Mutations in an antibody Fv directed at 3-dehydroquinate dehydratase

The starting design is an antibody Fv modelled against 3-dehydroquinate dehydratase, with its heavy and light chains sharing a surface of loops and helices.

Target sequence: MKILVIQGPNLNMLGHRDPRLYGMVTLDQIHEIMQTFVKQGNLDVELEFFQTNFEGEIIDKIQESVGSDYEGIIINPGAFSHTSIAIADAIMLAGKPVIEVHLTNIQAREEFRKNSYTGAACGGVIMGFGPLGYNMALMAMVNILAEMKAFQEAQKNNPNNPINNQK

Starting design: VH: EVQLVESGGGLVKPGGSLKLSCTASGFTFSKYDMSWVRQTPEKRLEWVAFINKDGDITYYPDTVKGRFTISRDNAENTLYLQMSSLKSEDTAIYYCARHDPSFPAYWGLGTTLTVSS VL: DIQMTQSPSSLSASLGGRVTITCKASQDTNFIFAWYQHKPGKGPRLLIHYVLILLPGIPSRFSGSGSGRDYSFSISNLEPEDVATYYCLQLSSDDSFGAGTKLELK

This is the structural model for those sequences.
């Protein structure tokens, strides 16, 4: 399985300069936590990581995934969760499972942060578990992709499927 | 086996300087983030400095910022802590620690710094 | 800054017994939270990270739980080798260790 991990604006600053604002855990450490999880669990998963501060680059990356060998997307869109209808639209058109992750519990934040436009377009949202949330998203993604594959195999063998009745 | 051996501790007068070293073996040093953590005479643990695997991200608490510098030499498998303007409250056992990957997981036995007149 | 209040500062218990140590944080740690064991003459040993996940080789009689600001660490079936000082650590904001809990046998 090939899974794209998208990290939105300011996440490159995790562990930088002011830990009261950005915490002590770096983005590279988060990615290493995910890679270690794949290895220790013997998961048949390849992770690709992408970070940007630009809304359009997130949209472009999601669009590039259409027709590619990426099977799912794990995304932390940062503050764009609360503002970007454009990213939400890109997610809805991705044609593959997307899971949103936040390091903090956004329901415990300012009122404007409680609404996630991008989260509404995702298959699920995981928040408030820090870096562990990415491993939770990864396990969810693996299970979702396995269920989708099983459903697709069942549809190929279904006598009521018009494709199976074509000559 | 992961091994971390600290050295360079000793007795220093207030205002003095000292450089600690930590030699690493049993793992690929350049793949791991590293820290210095100290234990005070009161048995409190205090994080002193952090450096990532590439050396381009460092962190210092306000108590040592501007006085202490963490560095690493990945070719020599060695972590350093340069300390200056030493104060009596810097008296502690200083541990070298390897992150795995977020939390300091493997620690040396420590080297003792005493700052006293 | 996240303030960590670790309780109790010391405790005494019998072999085969159970002990519980708590840490209360002044803010949510977002599960970036760990427990350490420290014995004299050795470096600290990471027992549990992300609140509840035991490191490889740590016996299952050690456990952690909690969320938000309130965290607990327990040892069941106490053994002589469990005599040590135990510390909590959070890394959600800046780093802070708890003040430590010294465990002794009766």
């Amino acid at each position: 399985m090939k899974i794209l991990v998208i990290q939105g604006p300011n996440l490159n600053m995790l562990g930088h300069r002011d830990p009261r604002l950005y915490g002590m855990v770096t983005l590279d450490q988060i990615h290493e936590i995910m890679q270690t999880f794949v290895k220790q669990g013997n998961l048949d998963v390849e992770l690709e990581f992408f970070q940007t501060n630009f809304e359009g680059e997130i949209i472009d990356k999601i669009q590039e995934s259409v027709g590619s060998d990426y099977e799912g997307i794990i995304i932390n869109p940062g503050a764009f969760s609360h503002t970007s209808i454009a990213i939400a639209d890109a997610i809805m058109l991705a044609g593959k499972p997307v899971i949103e992750v936040h390091l903090t519990n956004i329901q415990a934040r300012e009122e404007f942060r409680k609404n996630s436009y991008t989260g509404a377009a995702c298959g699920g949202v995981i928040m408030g578990f820090g870096p562990l949330g990415y491993n939770m998203a990864l396990m969810a993604m693996v299970n979702i992709l396995a269920e989708m594959k099983a459903f697709q195999e069942a549809q190929k063998n279904n006598p009521n499927n018009p494709i199976n009745n074509q000559k | 086996e992961v091994q971390l051996v600290e050295s360079g501790g000793g007795l220093v007068k207030p205002g003095g300087s000292l450089k600690l070293s930590c030699t690493a073996s049993g793992f690929t040093f350049s793949k791991y983030d590293m820290s210095w953590v100290r234990q005070t005479p009161e048995k409190r643990l205090e994080w002193v400095a952090f450096i990532n695997k590439d050396g381009d991200i460092t962190y210092y608490p306000d108590t040592v910022k501007g006085r202490f510098t963490i560095s690493r030499d990945n070719a020599e498998n060695t972590l350093y802590l340069q300390m200056s303007s030493l104060k009596s409250e810097d008296t502690a056992i200083y541990y070298c620690a390897r992150h795995d990957p977020s939390f300091p997981a493997y620690w040396g036995l420590g080297t003792t710094l005493t700052v006293s007149s | 800054d996240i303030q960590m209040t670790q309780s109790p500062s010391s405790l005494s218990a019998s072999l085969g017994g159970r002990v519980t140590i708590t840490c209360k944080a002044s803010q949510d740690t977002n599960f970036i939270f760990a427990w350490y064991q420290h014995k004299p003459g050795k470096g600290p040993r990471l027992l549990i990270h992300y609140v509840l996940i035991l490191l490889p080789g740590i016996p299952s009689r050690f456990s952690g739980s909690g969320s938000g600001r309130d965290y607990s660490f327990s040892i069941s079936n106490l053994e002589p080798e469990d005599v040590a000082t135990y510390y909590c650590l959070q890394l959600s904001s800046d780093d802070s260790f708890g003040a430590g809990t010294k465990l002794e046998l009766k």

Numbering is sequential along each chain, and residues not labelled heavy or light belong to the target. The heavy chain reaches from His16 to Ile33, making polar contacts with Asp28 and Gln29. The light chain rests on Phe129 and Pro131, and both chains meet Pro19, Met24 and Val25. All structures and outcomes here are model predictions, untested by experiment. Each variant is compared with the working design, the best so far.

The first variant combines light N30M and S92D. Light Asn30 lies against Thr104 and shares a backbone hydrogen bond with Gly130, while light Ser92 grazes Pro19, Gly23 and Met24. The variant ranks lower. The model cannot place it reliably, so no new contacts are available to explain the loss.

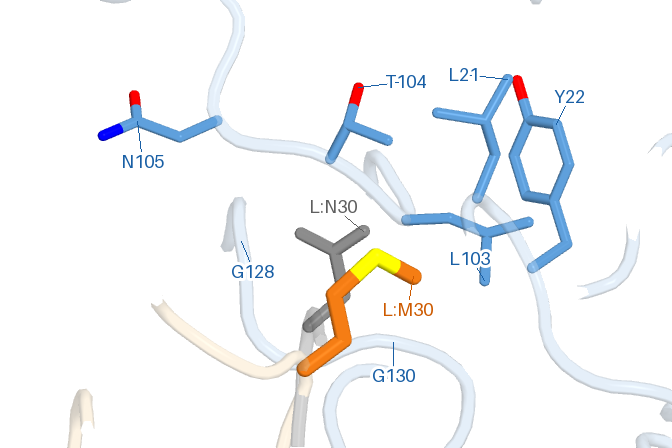
Light N30M near Thr104 and Gly130, with the old side chain gray, the new one orange and target residues blue. Here and below, any dashes link polar atoms that lie close in one sampled model; the discussion ignores those that don't recur across predictions.

Heavy K53D and light L91I replace a lysine salt-bridged to Asp28 and a leucine that holds Met24 through packing and a backbone hydrogen bond. Predicted binding is weaker. No dependable arrangement emerges, although repulsion between the new aspartate and Asp28 is a plausible contributor.

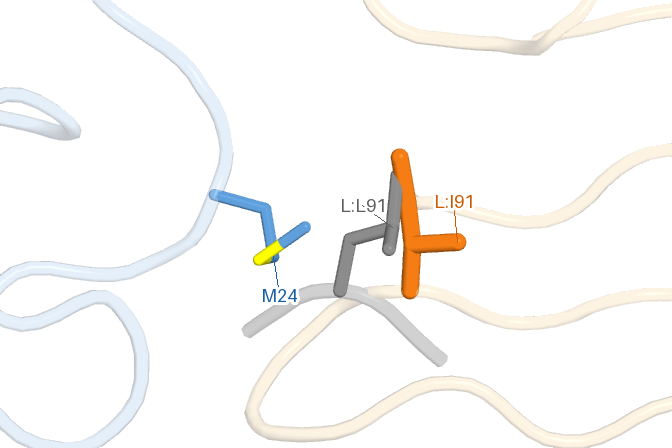
Light L91I beside Met24.

Heavy K53R changes the same salt-bridging lysine, and light F31I replaces the ring resting on Phe129. By the model, this variant is less likely to bind, and its placement is uncertain. Arginine keeps the positive charge, so lost aromatic packing may matter, but neither mutation is tested alone.

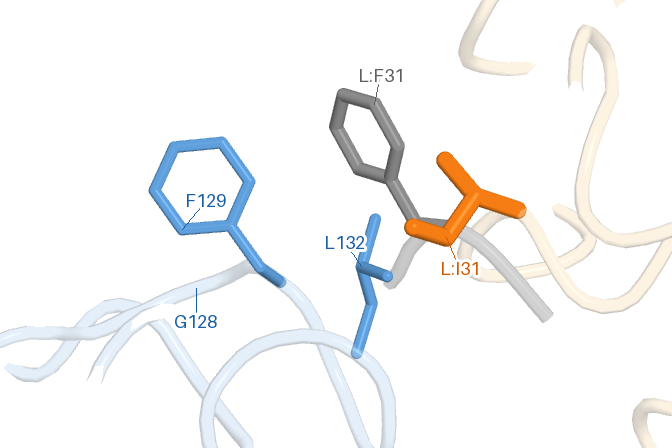
Light F31I with Gly128, Phe129 and Leu132.

Next come heavy S102W and light S93G. Heavy Ser102 sits against Val25, and light Ser93 skims the loop from Pro19 to Met24. The pair ranks lower and yields no trustworthy complex. Tryptophan may crowd the space by Val25, and glycine may loosen CDR-L3.

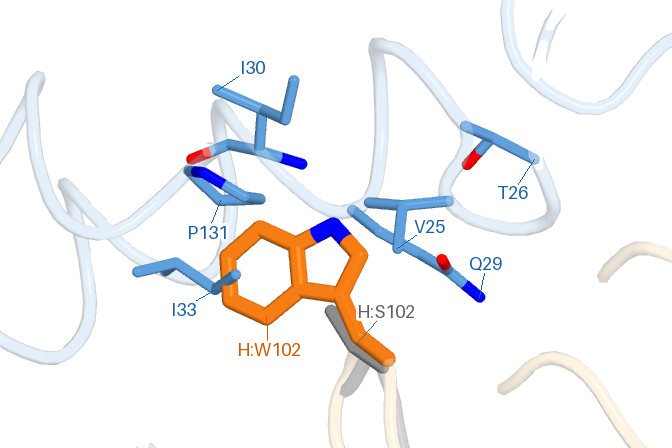
Heavy S102W laid onto the working design's pose, near Val25, Gln29 and Ile33.

Heavy I57K, heavy S102G and light F31H alter residues that touch His16, Val25 and Phe129, respectively. The modelled interface deteriorates. The new contacts are unresolved, though the more polar histidine could be a poorer partner for Phe129.

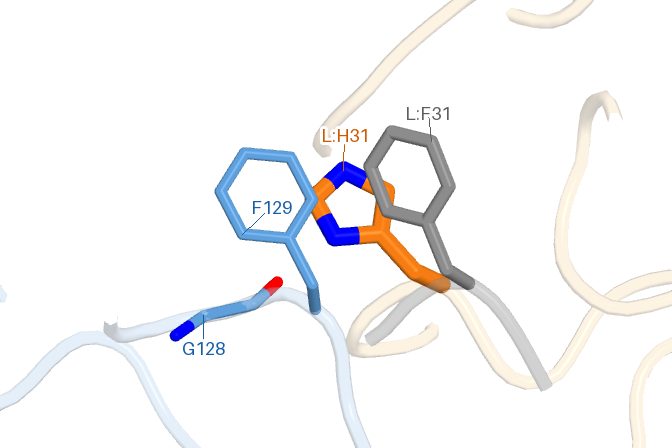
Light F31H beside Gly128 and Phe129.

Another variant carries heavy Y59W, heavy S102K and light S92T. Heavy Tyr59 covers Pro19 and Met24, which light Ser92 only brushes, and heavy Ser102 meets Val25. Predicted binding weakens, with no clear binding geometry. A long, charged lysine may fit poorly beside Val25, but its effect cannot be separated from the others.

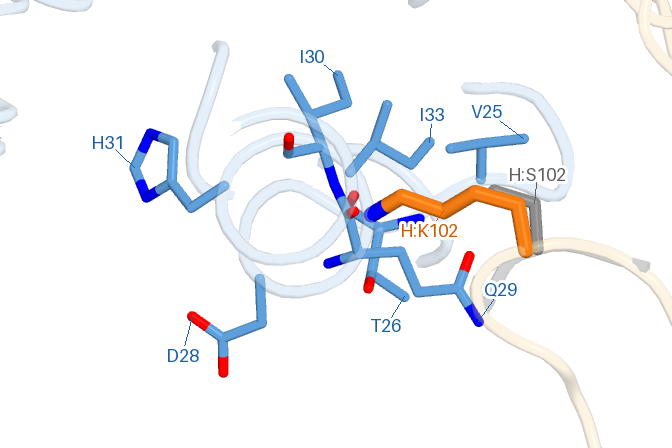
Heavy S102K superimposed on the working design's pose, near Val25, Asp28 and Gln29.

Light L91A and S93A replace the leucine on Met24 and a serine at the edge of the same target loop. The variant ranks lower, leaving the starting design in place. Its position on the target is unsettled, so lost hydrophobic contact with Met24 is only a possible reason.

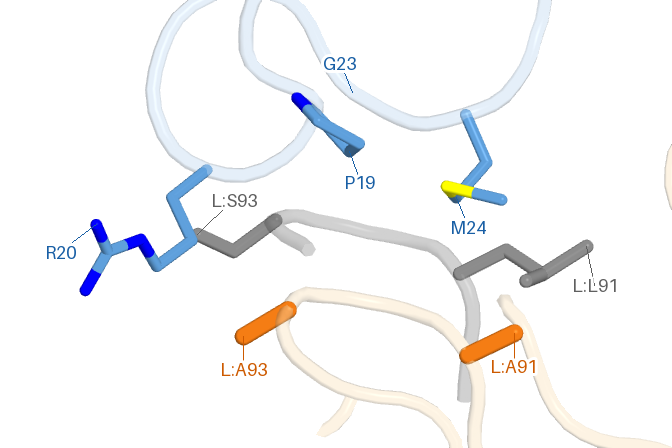
Light L91A and S93A with Pro19, Arg20, Gly23 and Met24.

Heavy I57R is combined with light I53M and D94L. Heavy Ile57 touches His16, light Ile53 scarcely reaches Leu132, and light Asp94 lies on Pro19. Predicted binding is far stronger, and this becomes the working design. Heavy Arg57 stays against His16 and hydrogen-bonds to it and to the Gly15 backbone. Light Met53 settles on Leu132, while light Leu94 contacts Pro19 and Arg20 and forms a backbone hydrogen bond with Pro19.

Elsewhere, heavy Tyr59 bonds to the Gly15 backbone, heavy Phe50 gains packing on Met24 as light Leu91 loses it, and heavy Lys65 comes near the like-charged Arg20. Added hydrogen bonds and nonpolar contact at both ends of the site probably outweigh the costs, although no single mutation can be credited.

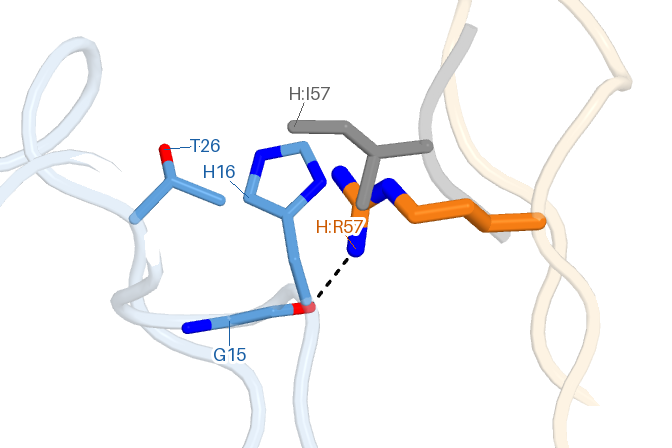
Heavy I57R with Gly15, His16 and Thr26.

Heavy P101L and light F31H follow. Heavy Pro101 contacts Gln29, Glu32 and Ile33, with a hydrogen bond from its backbone to Gln29, and light Phe31 now covers Gly128 and Phe129. The modelled interface deteriorates. Heavy Leu101 reaches Ile33 and Thr36 without the Gln29 bond, and light His31 keeps only Phe129. Light Leu91 regains Met24, but light Ser93 loses a hydrogen bond to the Arg20 backbone. Either mutation could be responsible.

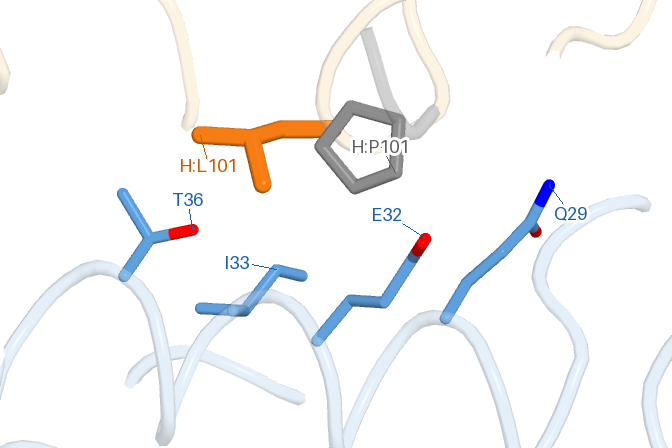
Heavy P101L with Gln29, Glu32, Ile33 and Thr36.

Heavy S102A is paired with light F31H, changing a serine now only marginally touching Val25, Gln29 and Ile33, and the ring on Gly128 and Phe129. The model finds this variant far less likely to bind and gives it no reliable placement. Light F31H is again part of a loss, which casts suspicion on the histidine.

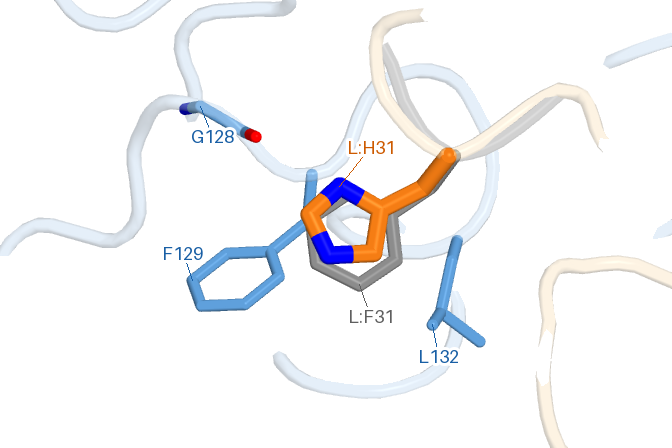
Light F31H near Gly128, Phe129 and Leu132.

The next variant joins heavy S102A, at that same serine, to light D95M, where the aspartate only grazes Met24. It ranks higher, and both mutations are kept. Light Met95 lies against Met24, while heavy Ala102 just brushes Val25. Light Tyr50 gains contact with Leu132 and light Ser93 with Arg20, although heavy Arg57 loses its Gly15 bond. Exchanging a charge for a nonpolar side chain beside Met24 plausibly helps. The result also suggests that alanine was not the main problem in the preceding variant.

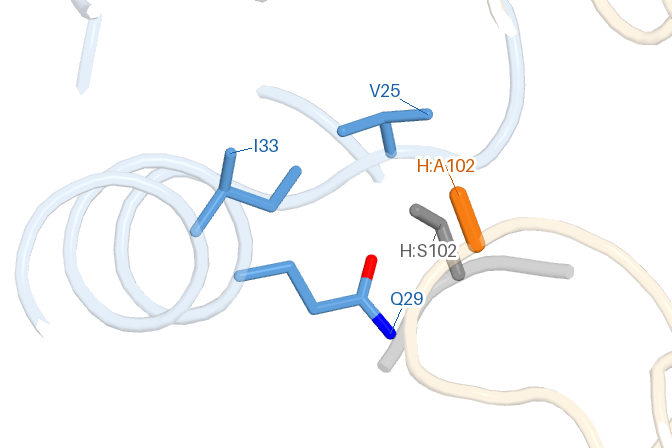
Heavy S102A with Val25, Gln29 and Ile33.

Heavy P101L is then made alone, replacing the proline that bonds to Gln29 and touches Gln29, Glu32 and Ile33. The modelled interface improves, and the leucine is carried forward. It lies along Glu32, Ile33 and Thr36, while heavy Ala102 closes on Val25, and heavy Arg57 and light Asn30 gain hydrogen bonds to the backbones of Gly15 and Gly130, respectively. Longer reach along the helix appears to compensate for the lost Gln29 bond. This points to light F31H in the earlier pairing, although the background has since changed.

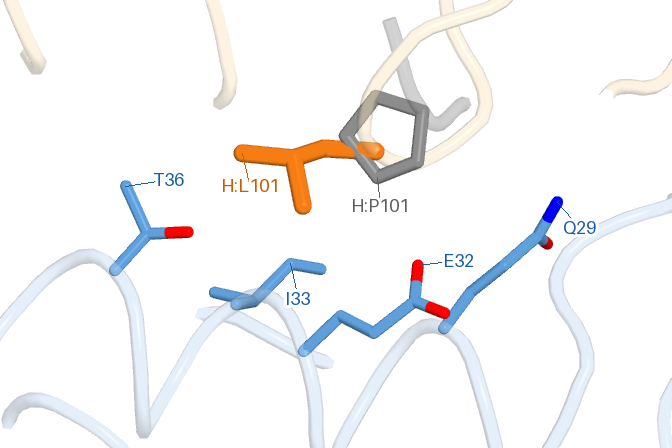
Heavy P101L beside Gln29, Glu32, Ile33 and Thr36.

Heavy R57Q and light F33L replace an arginine that touches His16 and bonds to the Gly15 backbone, and a phenylalanine with no lasting target contact. Predicted binding strengthens, so both enter the working design. Heavy Gln57 rests on His16 and hydrogen-bonds to its side chain and backbone, a role suited to an amide that can both donate and accept. Light Leu33 remains off the interface but may act indirectly, since light Leu52 now meets Leu132 and light Leu91 recovers its backbone bond with Met24.

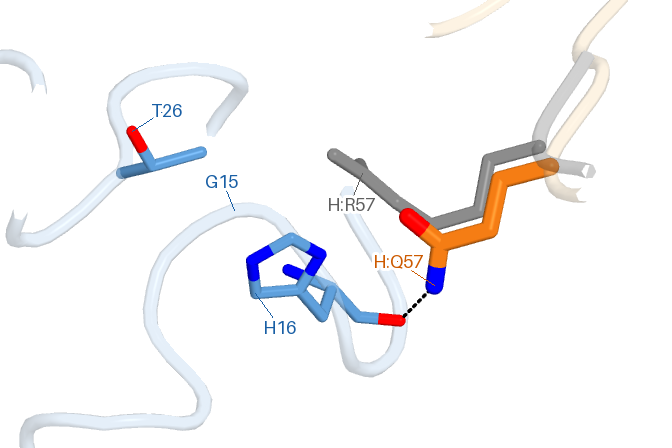
Heavy R57Q with Gly15, His16 and Thr26.

Light L91V and S92Q alter residues that share backbone hydrogen bonds with Met24 and Gly23, respectively, with the leucine also packed against Met24. The variant ranks lower. Light Val91 still contacts Met24, but light Gln92 only skims Pro19 and Gly23, and both bonds disappear. The new side chains probably disturb the close fit between the backbones.

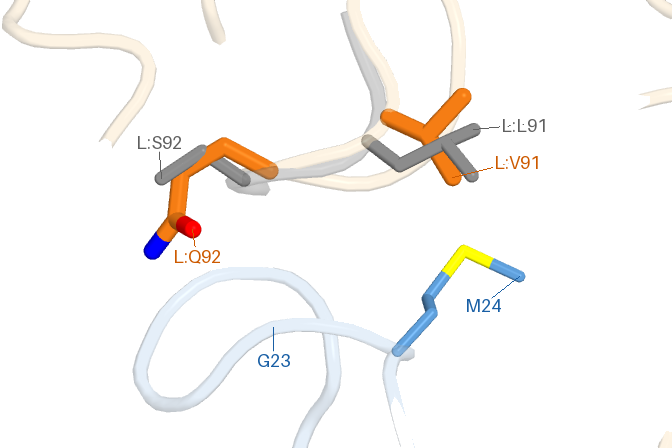
Light L91V and S92Q beside Gly23 and Met24.

Heavy D33S and Y59F change the aspartate hydrogen-bonded to Gln29 and the tyrosine covering Pro19 and Met24. Predicted binding is weaker. Heavy Ser33 makes no consistent contact, perhaps because it is too short, and heavy Phe59 retains only Pro19. Light Asn30, Ser92 and Ser93 also lose hydrogen bonds to the target backbone, suggesting a shift across the interface.

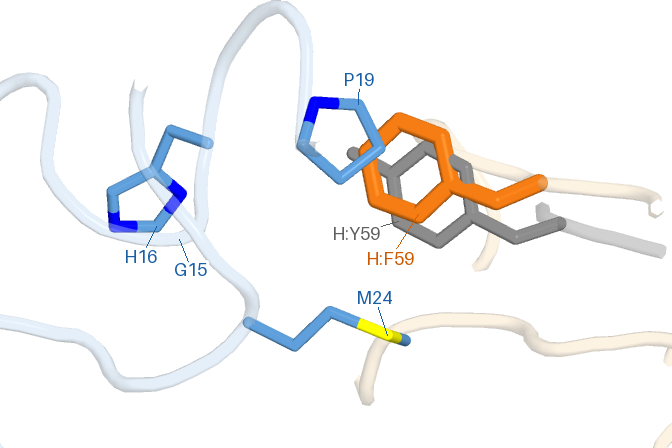
Heavy Y59F with Gly15, His16, Pro19 and Met24.

The best design overall ranks far higher than the start and has a confidently predicted interface. It carries heavy I57Q, P101L and S102A, with light F33L, I53M, D94L and D95M.

Final design: VH: EVQLVESGGGLVKPGGSLKLSCTASGFTFSKYDMSWVRQTPEKRLEWVAFINKDGDQTYYPDTVKGRFTISRDNAENTLYLQMSSLKSEDTAIYYCARHDLAFPAYWGLGTTLTVSS VL: DIQMTQSPSSLSASLGGRVTITCKASQDTNFILAWYQHKPGKGPRLLIHYVLMLLPGIPSRFSGSGSGRDYSFSISNLEPEDVATYYCLQLSSLMSFGAGTKLELK

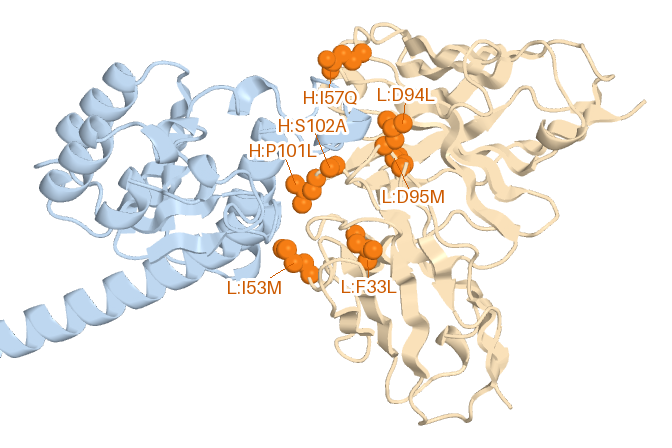
The final complex, with the target pale blue, the binder pale orange and side chains that differ from the start as orange spheres.

Against this target, the predictions favor nonpolar packing supported by hydrogen bonds to exposed loop backbone. Light Leu91, Ser92, Ser93 and Leu94 bond to the backbone between Pro19 and Met24, while heavy Phe50 and Tyr59 cover Met24, and heavy Asp62 and light Asp1 form salt bridges with Arg20. The favored polar partners are heavy Gln57 for His16, heavy Asp33 for Gln29 and light Asn30 for Gly130. Nonpolar surfaces favor leucine at heavy 101 along the helix, a small residue at heavy 102 by Val25, phenylalanine at light 31 on Phe129, and light Ile32, Tyr50, Leu52 and Met53 around Pro131 and Leu132.

The predictions disfavor histidine or isoleucine at light 31, bulky residues at heavy 102, and the replacements tried at light 91 and 92 and heavy 33, 53 and 59. All of these were made alongside other mutations, so the cautions are inferences, with the one against histidine at light 31 best supported.